The target was a DGC domain protein from Methanomicrobiales.

Target sequence: MAFTVVACSGISSTGKLTAQTGTALLHRCGGQIEACVGARAAALEDAVRHADRILILDGCEDCCGMKKVRALGVEPDLHVVATACGIKKRGMDDPQYAEIECLAAAVRAAMGECRK

Starting nanobody, numbered sequentially along the chain, as is the target: QVQLVESGGGLVQAGDSLRLSCAASGRTSSILIMAWFRQAPGKEREFVAAIDRLAGTTYYADSVRGRFTISKDNAKNTVNLRMNSLKSEDTAIYYCAAAPYYLRRALRSPDFYAYWGQGTQVTVSS

Co-folded model of the target and the binder:
Amino acid sequence: MAFTVVACSGISSTGKLTAQTGTALLHRCGGQIEACVGARAAALEDAVRHADRILILDGCEDCCGMKKVRALGVEPDLHVVATACGIKKRGMDDPQYAEIECLAAAVRAAMGECRK
Amino acid sequence: QVQLVESGGGLVQAGDSLRLSCAASGRTSSILIMAWFRQAPGKEREFVAAIDRLAGTTYYADSVRGRFTISKDNAKNTVNLRMNSLKSEDTAIYYCAAAPYYLRRALRSPDFYAYWGQGTQVTVSS
Repeated sequence: MAFTVVACSGISSTGKLTAQTGTALLHRCGGQIEACVGARAAALEDAVRHADRILILDGCEDCCGMKKVRALGVEPDLHVVATACGIKKRGMDDPQYAEIECLAAAVRAAMGECRK
Repeated sequence: QVQLVESGGGLVQAGDSLRLSCAASGRTSSILIMAWFRQAPGKEREFVAAIDRLAGTTYYADSVRGRFTISKDNAKNTVNLRMNSLKSEDTAIYYCAAAPYYLRRALRSPDFYAYWGQGTQVTVSS
């Protein structure tokens, strides 16, 4: 069973981070992630409704991705927020490689970890 | 790194209301989900309610839906559980728990939560 990633994709640093991290995860984790779609994309509803499992990747407390998905009446399977992983919102700065790696690692851990 | 402290437990009569609070301290920015569990003598810890601290979405066990309300105060890093129409079967130690992300399949499992409080006793007499 694979995830479809819904990335917040806003213009803030953490919004851009979700888009870039979602793309990186799609390319690196093809067995676990089958698609990545932006929360504002026209195809969002179709992608979400055809998904086996839904991972919401939000940049910050605004939770744009989670709000969009729940407005469609869909309960997501996994929600990861970049600021909850210790990543700081830095206005509209571009994401740093270290931030992408950090968020990607948090998502990979969440997809594969069950608490004992 | 994260400490959780419950308060508000006590002895009440069936039909009464009670409000529990859970204060979080430490690296509270690392918390997405806060939840309440309870454990009656001789039973396993069971899920009561949870809240996504950022999105505000709430989740309830069927046994408490409509009677209990979970809410948050992010300015104080607290989560509250208002318990109305209490029954004797609500008697338990109530625990606050926290997790850094939301996972639907694991939300109701104690094993999902990374941080735990010490618990507060709620006793409902007939």

Every structure described here, and every gain, loss or tie, is a computational estimate rather than a measurement.

## Round 1: Y113->R

Y113->R exchanged an aromatic ring in the nanobody's CDR3 for a positive charge. The starting design, the first parent, had no reliable pose on the target, so Y113 had no known partners. Incorporating the replacement was predicted to reduce affinity. The variant could not be placed with confidence either, leaving no contacts to explain the drop.

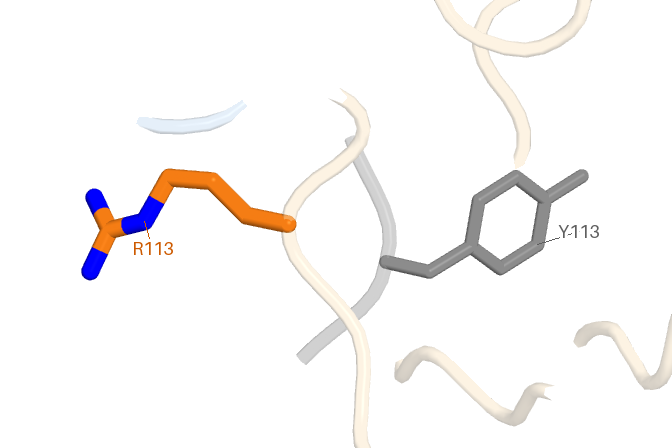
Y113->R, with the old side chain in gray and the new one in orange; target residues, blue in these close-ups, are too distant to appear here. Throughout, dashed lines are the polar contacts of just the one model drawn; only those that persist from model to model count as bonds in the text.

## Round 2: D111->Q

D111->Q removed a negative charge from CDR3, at another position with no assignable contacts. The computed binding call was no real change. The pose remained uncertain, and the parent stayed.

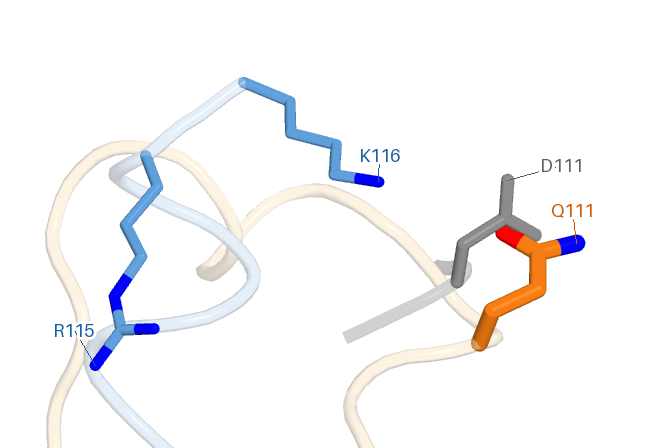
D111->Q, shown with target residues R115 and K116.

## Round 3: S30->G

S30->G took away a small polar side chain in CDR1, whose partners were also unknown. It had little effect on predicted binding. Glycine lets a loop bend more freely, but no dependable pose emerged, and the replacement was set aside.

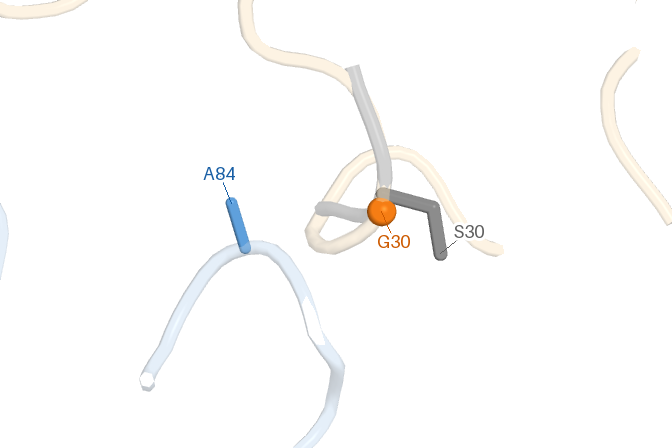
S30->G, shown with target residue A84.

## Round 4: A55->M

A55->M put a long, flexible, nonpolar side chain into CDR2, where the alanine had no established contacts. In the predictions, this variant outperformed the parent by a wide margin.

The nanobody now had a credible pose, with M55 lying against the target's C63, M66 and K67. Cysteine, methionine and the hydrocarbon stem of lysine offer a greasy surface, and M55 probably reached it in a way that alanine's lone methyl group could not. This design became the parent.

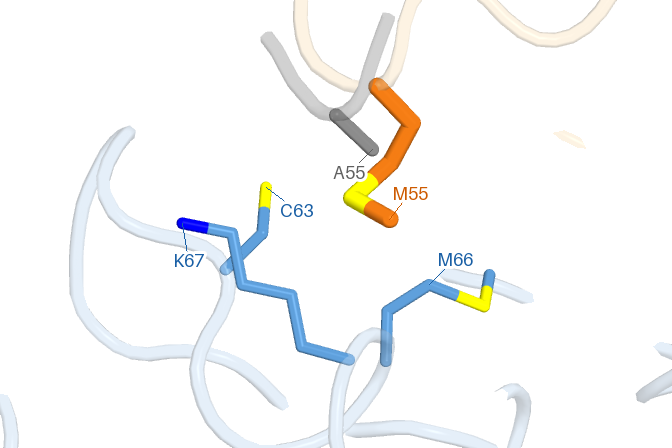
A55->M, shown with target residues C63, M66 and K67.

## Round 5: R104->I

R104->I changed a CDR3 arginine that rested against the target's E75 and D77, forming both a salt bridge and a backbone-to-backbone hydrogen bond with D77. Incorporating isoleucine lowered the predicted affinity.

I104 kept the backbone bond and some packing on D77, but lost the salt bridge and the contact with E75. A nonpolar side chain was likely a poor partner for two acidic residues.

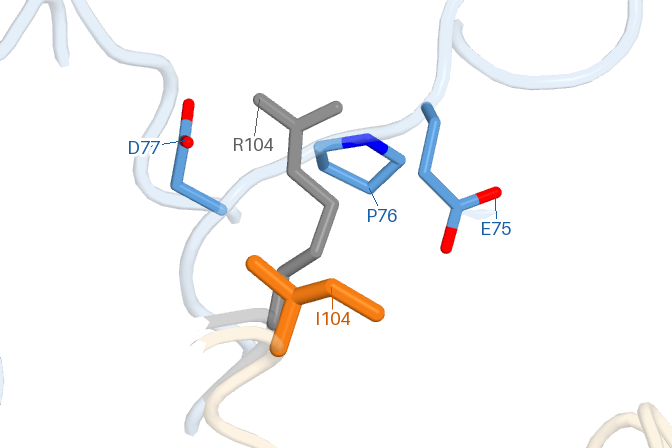
R104->I, shown with target residues E75, P76 and D77.

## Round 6: Y101->W

Y101->W enlarged a CDR3 ring that sat against the target's L78 and A110. The modelled binding call was a loss.

Tryptophan kept both partners and also reached the target's V80 and A109, so the contacts did not explain the result. Touching more nonpolar surface did not guarantee a better design, and tyrosine stayed.

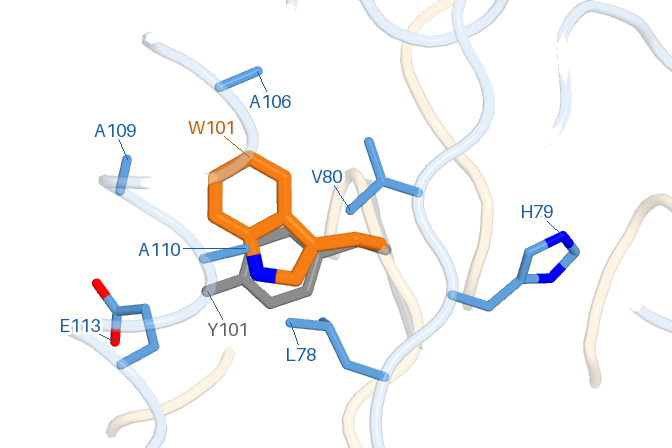
Y101->W, shown with target residues including L78, V80, A109 and A110.

## Round 7: Y102->N

Y102->N shrank the next CDR3 residue, which hydrogen-bonded to the target's E75, leaned on D77 and H79, and paired its backbone with that of H79. The replacement left predicted binding about where it was.

N102 retained only the backbone bond, while the nanobody's R104 gained a hydrogen bond to the backbone of target P76. That bond may have offset the losses, or the main chain may have mattered more here than the ring. The parent kept its tyrosine.

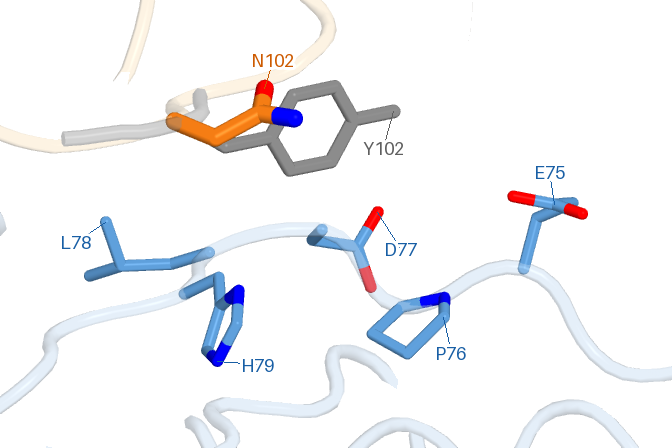
Y102->N, shown with target residues E75 through H79.

## Round 8: L32->I

L32->I moved the branch point of a CDR1 side chain that touched the target's H79. The variant's computed standing was far above the parent's.

I32 packed against the target's V81 and A84 instead. Leucine and isoleucine are the same size, so shape was the likely cause: branching closer to the backbone seemed to suit this small nonpolar patch, where a strand meets a helix. The new parent carried A55->M + L32->I.

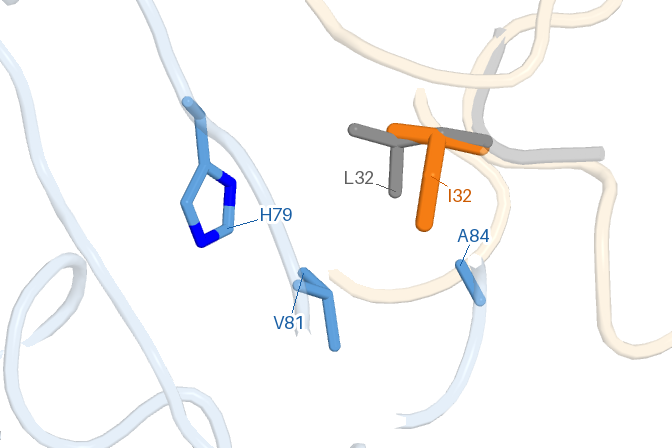
L32->I, shown with target residues H79, V81 and A84.

## Round 9: R104->Y

R104->Y placed an aromatic ring where arginine lay along the target's E75 and D77 and paired its charge with D77. Incorporating it was expected to reduce affinity.

Y104 preserved the packing on both residues and the backbone bond to D77, but not the salt bridge. Elsewhere, the nanobody's Y102 picked up contacts with target M66 and P76, while its T57 lost a hydrogen bond to target R70. Bulk apparently could not stand in for arginine's charge, though those other shifts clouded the comparison. The parent was unchanged.

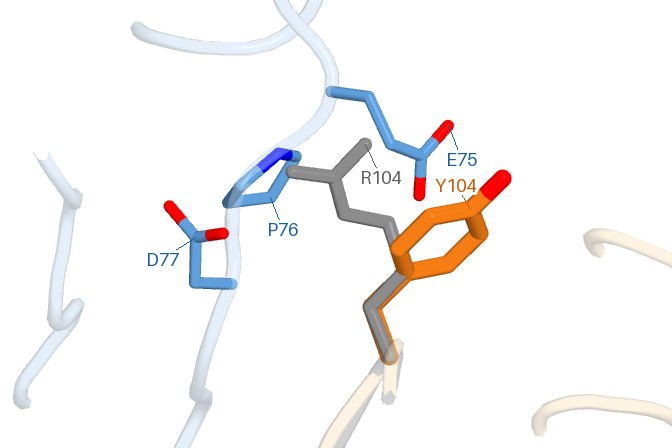
R104->Y, shown with target residues E75, P76 and D77.

## Round 10: R104->T

R104->T put a short polar residue in place of the same arginine, with its reach across the target's E75 and D77. The predicted binding call was a large loss.

Only the backbone bond to D77 survived. Threonine had neither the charge nor the packing, which may explain why it fell further than isoleucine or tyrosine had. Arginine was retained.

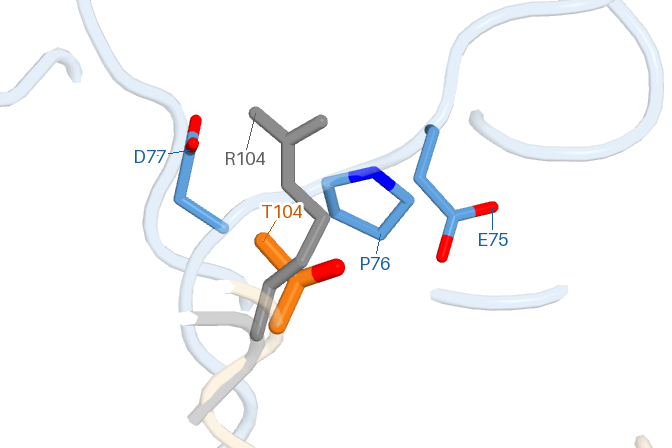
R104->T, shown with target residues E75, P76 and D77.

## Round 11: L103->D

L103->D introduced a negative charge at a CDR3 position where leucine touched the target's L78, E113 and C114. The replacement improved predicted binding.

D103 contacted only L78, but its neighbors gained: the nanobody's Y102 settled against target M66, and its R104 hydrogen-bonded to the backbone of target E75. The benefit may have been indirect, with aspartate helping the loop sit better. The parent now carried A55->M + L32->I + L103->D.

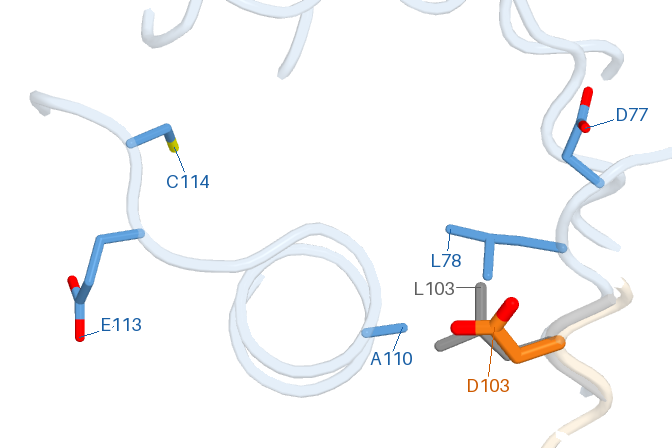
L103->D, shown with target residues including L78, E113 and C114.

## Round 12: R104->P

R104->P put a rigid ring where arginine packed on the target's E75 and D77 and hydrogen-bonded to the backbone of each. The variant was computed to underperform the parent badly.

P104 merely rested on D77, with both bonds gone. The nanobody's Y102 gained a hydrogen bond to target R70 as its Y59 lost one, and its R105 no longer sat near target R53. Proline lacks both a charge and a backbone NH, so it probably broke a main-chain pairing that the other replacements here had spared. It was not kept.

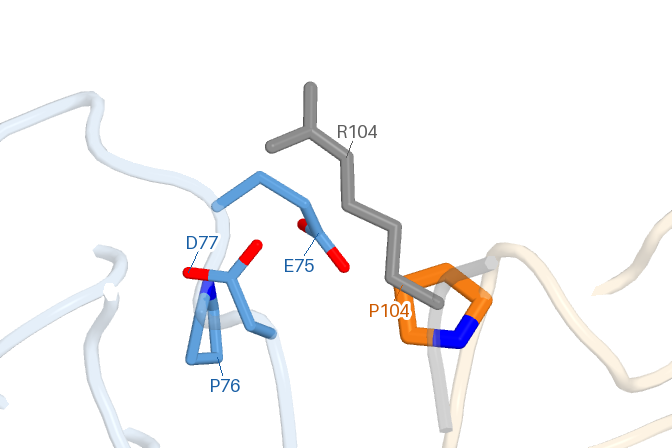
R104->P, shown with target residues E75, P76 and D77.

## Round 13: L54->P

L54->P altered a CDR2 leucine that lay against the target's E61, C63 and V81. Incorporating proline did not appreciably alter the predicted affinity.

P54 held on to E61 and C63 but no longer reached V81. That contact was apparently dispensable, and this loop seemed able to accommodate proline's restricted backbone. Leucine remained in the parent.

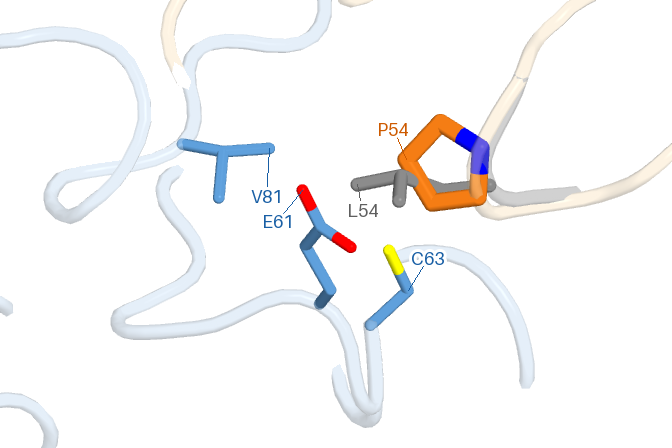
L54->P, shown with target residues E61, C63 and V81.

## Round 14: D103->T

D103->T swapped the CDR3 aspartate, which touched the target's L78, for a neutral, branched residue of similar size. The computed binding call was a steep loss.

T103 only grazed the target's D77 and L78, and the nanobody's R104 lost its hydrogen bond to the E75 backbone. That bond had arrived with aspartate, supporting the idea that D103 helped position the loop. Being small and polar was not enough, and the parent stood.

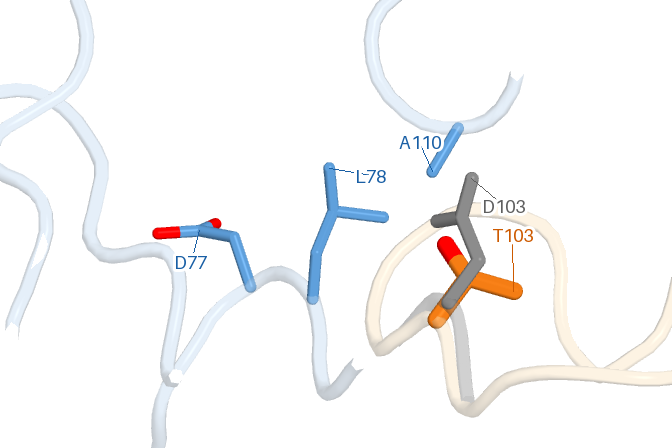
D103->T, shown with target residues D77, L78 and A110.

## Round 15: D103->R

D103->R reversed the charge of the residue resting on the target's L78 and lengthened it considerably. It sharply weakened predicted binding.

R103 kept the L78 contact and added hydrogen bonds to the backbone of target A110 and M111, but it also came close to the target's positively charged R53. Repulsion may have outweighed the new bonds. A local preference for negative charge would fit aspartate beating leucine, threonine and arginine, although D103 showed no salt bridge of its own. Aspartate stayed.

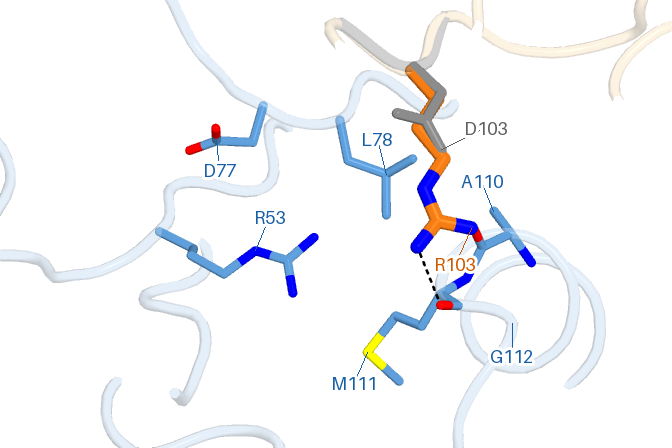
D103->R, shown with target residues including R53, L78, A110 and M111.

## Round 16: T57->N

T57->N exchanged one small polar residue for another in CDR2, where threonine hydrogen-bonded to the target's R70. In the modelling, the variant roughly matched the parent.

N57 also bonded to R70, although the nanobody's Y59 lost its own bond to that arginine. Either side chain can accept a hydrogen bond, and one such partner for R70 may have sufficed. The replacement was not carried forward.

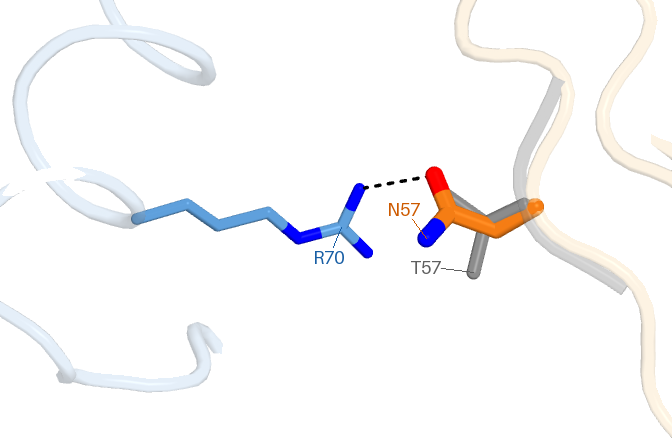
T57->N, shown with target residue R70.

## Round 17: R105->K

R105->K kept the positive charge of a CDR3 residue that formed a salt bridge with the target's D77 while sitting near the target's R53. Incorporating lysine was predicted to leave affinity essentially unchanged.

K105 made no consistent contact with the target. Giving up an attraction and a repulsion together may have roughly cancelled out, and the parent kept its arginine.

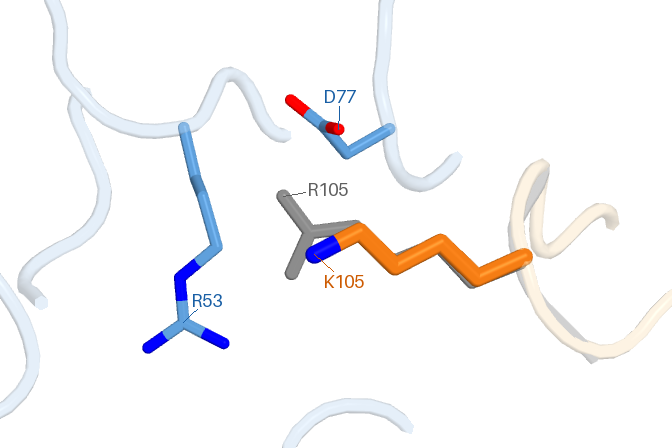
R105->K, shown with target residues R53 and D77.

## The resulting design

The best design combined A55->M + L32->I + L103->D. It had a confidently modelled interface, and its predicted binding was far better than that of the starting nanobody.

Final sequence: QVQLVESGGGLVQAGDSLRLSCAASGRTSSIIIMAWFRQAPGKEREFVAAIDRLMGTTYYADSVRGRFTISKDNAKNTVNLRMNSLKSEDTAIYYCAAAPYYDRRALRSPDFYAYWGQGTQVTVSS

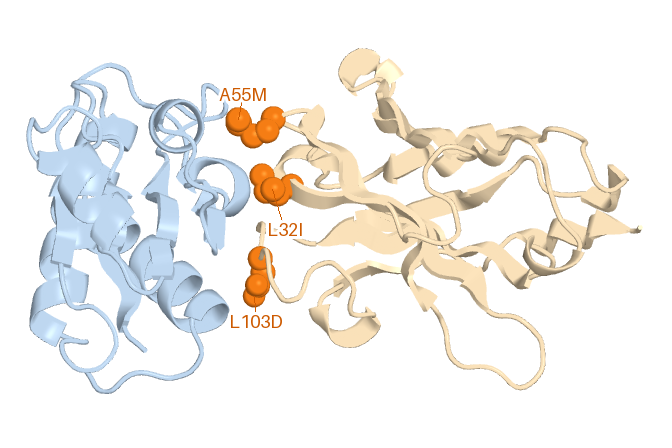
The whole final complex, with the target in pale blue, the nanobody in pale orange and the side chains that differ from the start as orange spheres.

## What this target wants

The predictions favored well-fitted nonpolar side chains at two nanobody positions: methionine at 55, against the target's C63, M66 and K67, and isoleucine at 32, against its V81 and A84. These gave the largest gains.

In CDR3, they favored backbone pairing from nanobody positions 102 and 104 to the target's H79 and D77. Position 104 did best with arginine, long and positive beside the acidic E75 and D77, and position 103 did best with aspartate. Tyrosine was preferred to tryptophan at 101, despite touching less of the target.

Nanobody positions 54, 57, 102 and 105 each tolerated the one alternative tried, with a hydrogen bond from 57 to target R70 present either way. The nanobody's R53 also formed a salt bridge with target E61, but its importance was never tested.

The predictions argued against uncharged residues at 104, especially threonine or proline, and against threonine or arginine at 103, where arginine brought a like charge toward the target's R53. They also warned against choosing a side chain simply because it makes more contacts.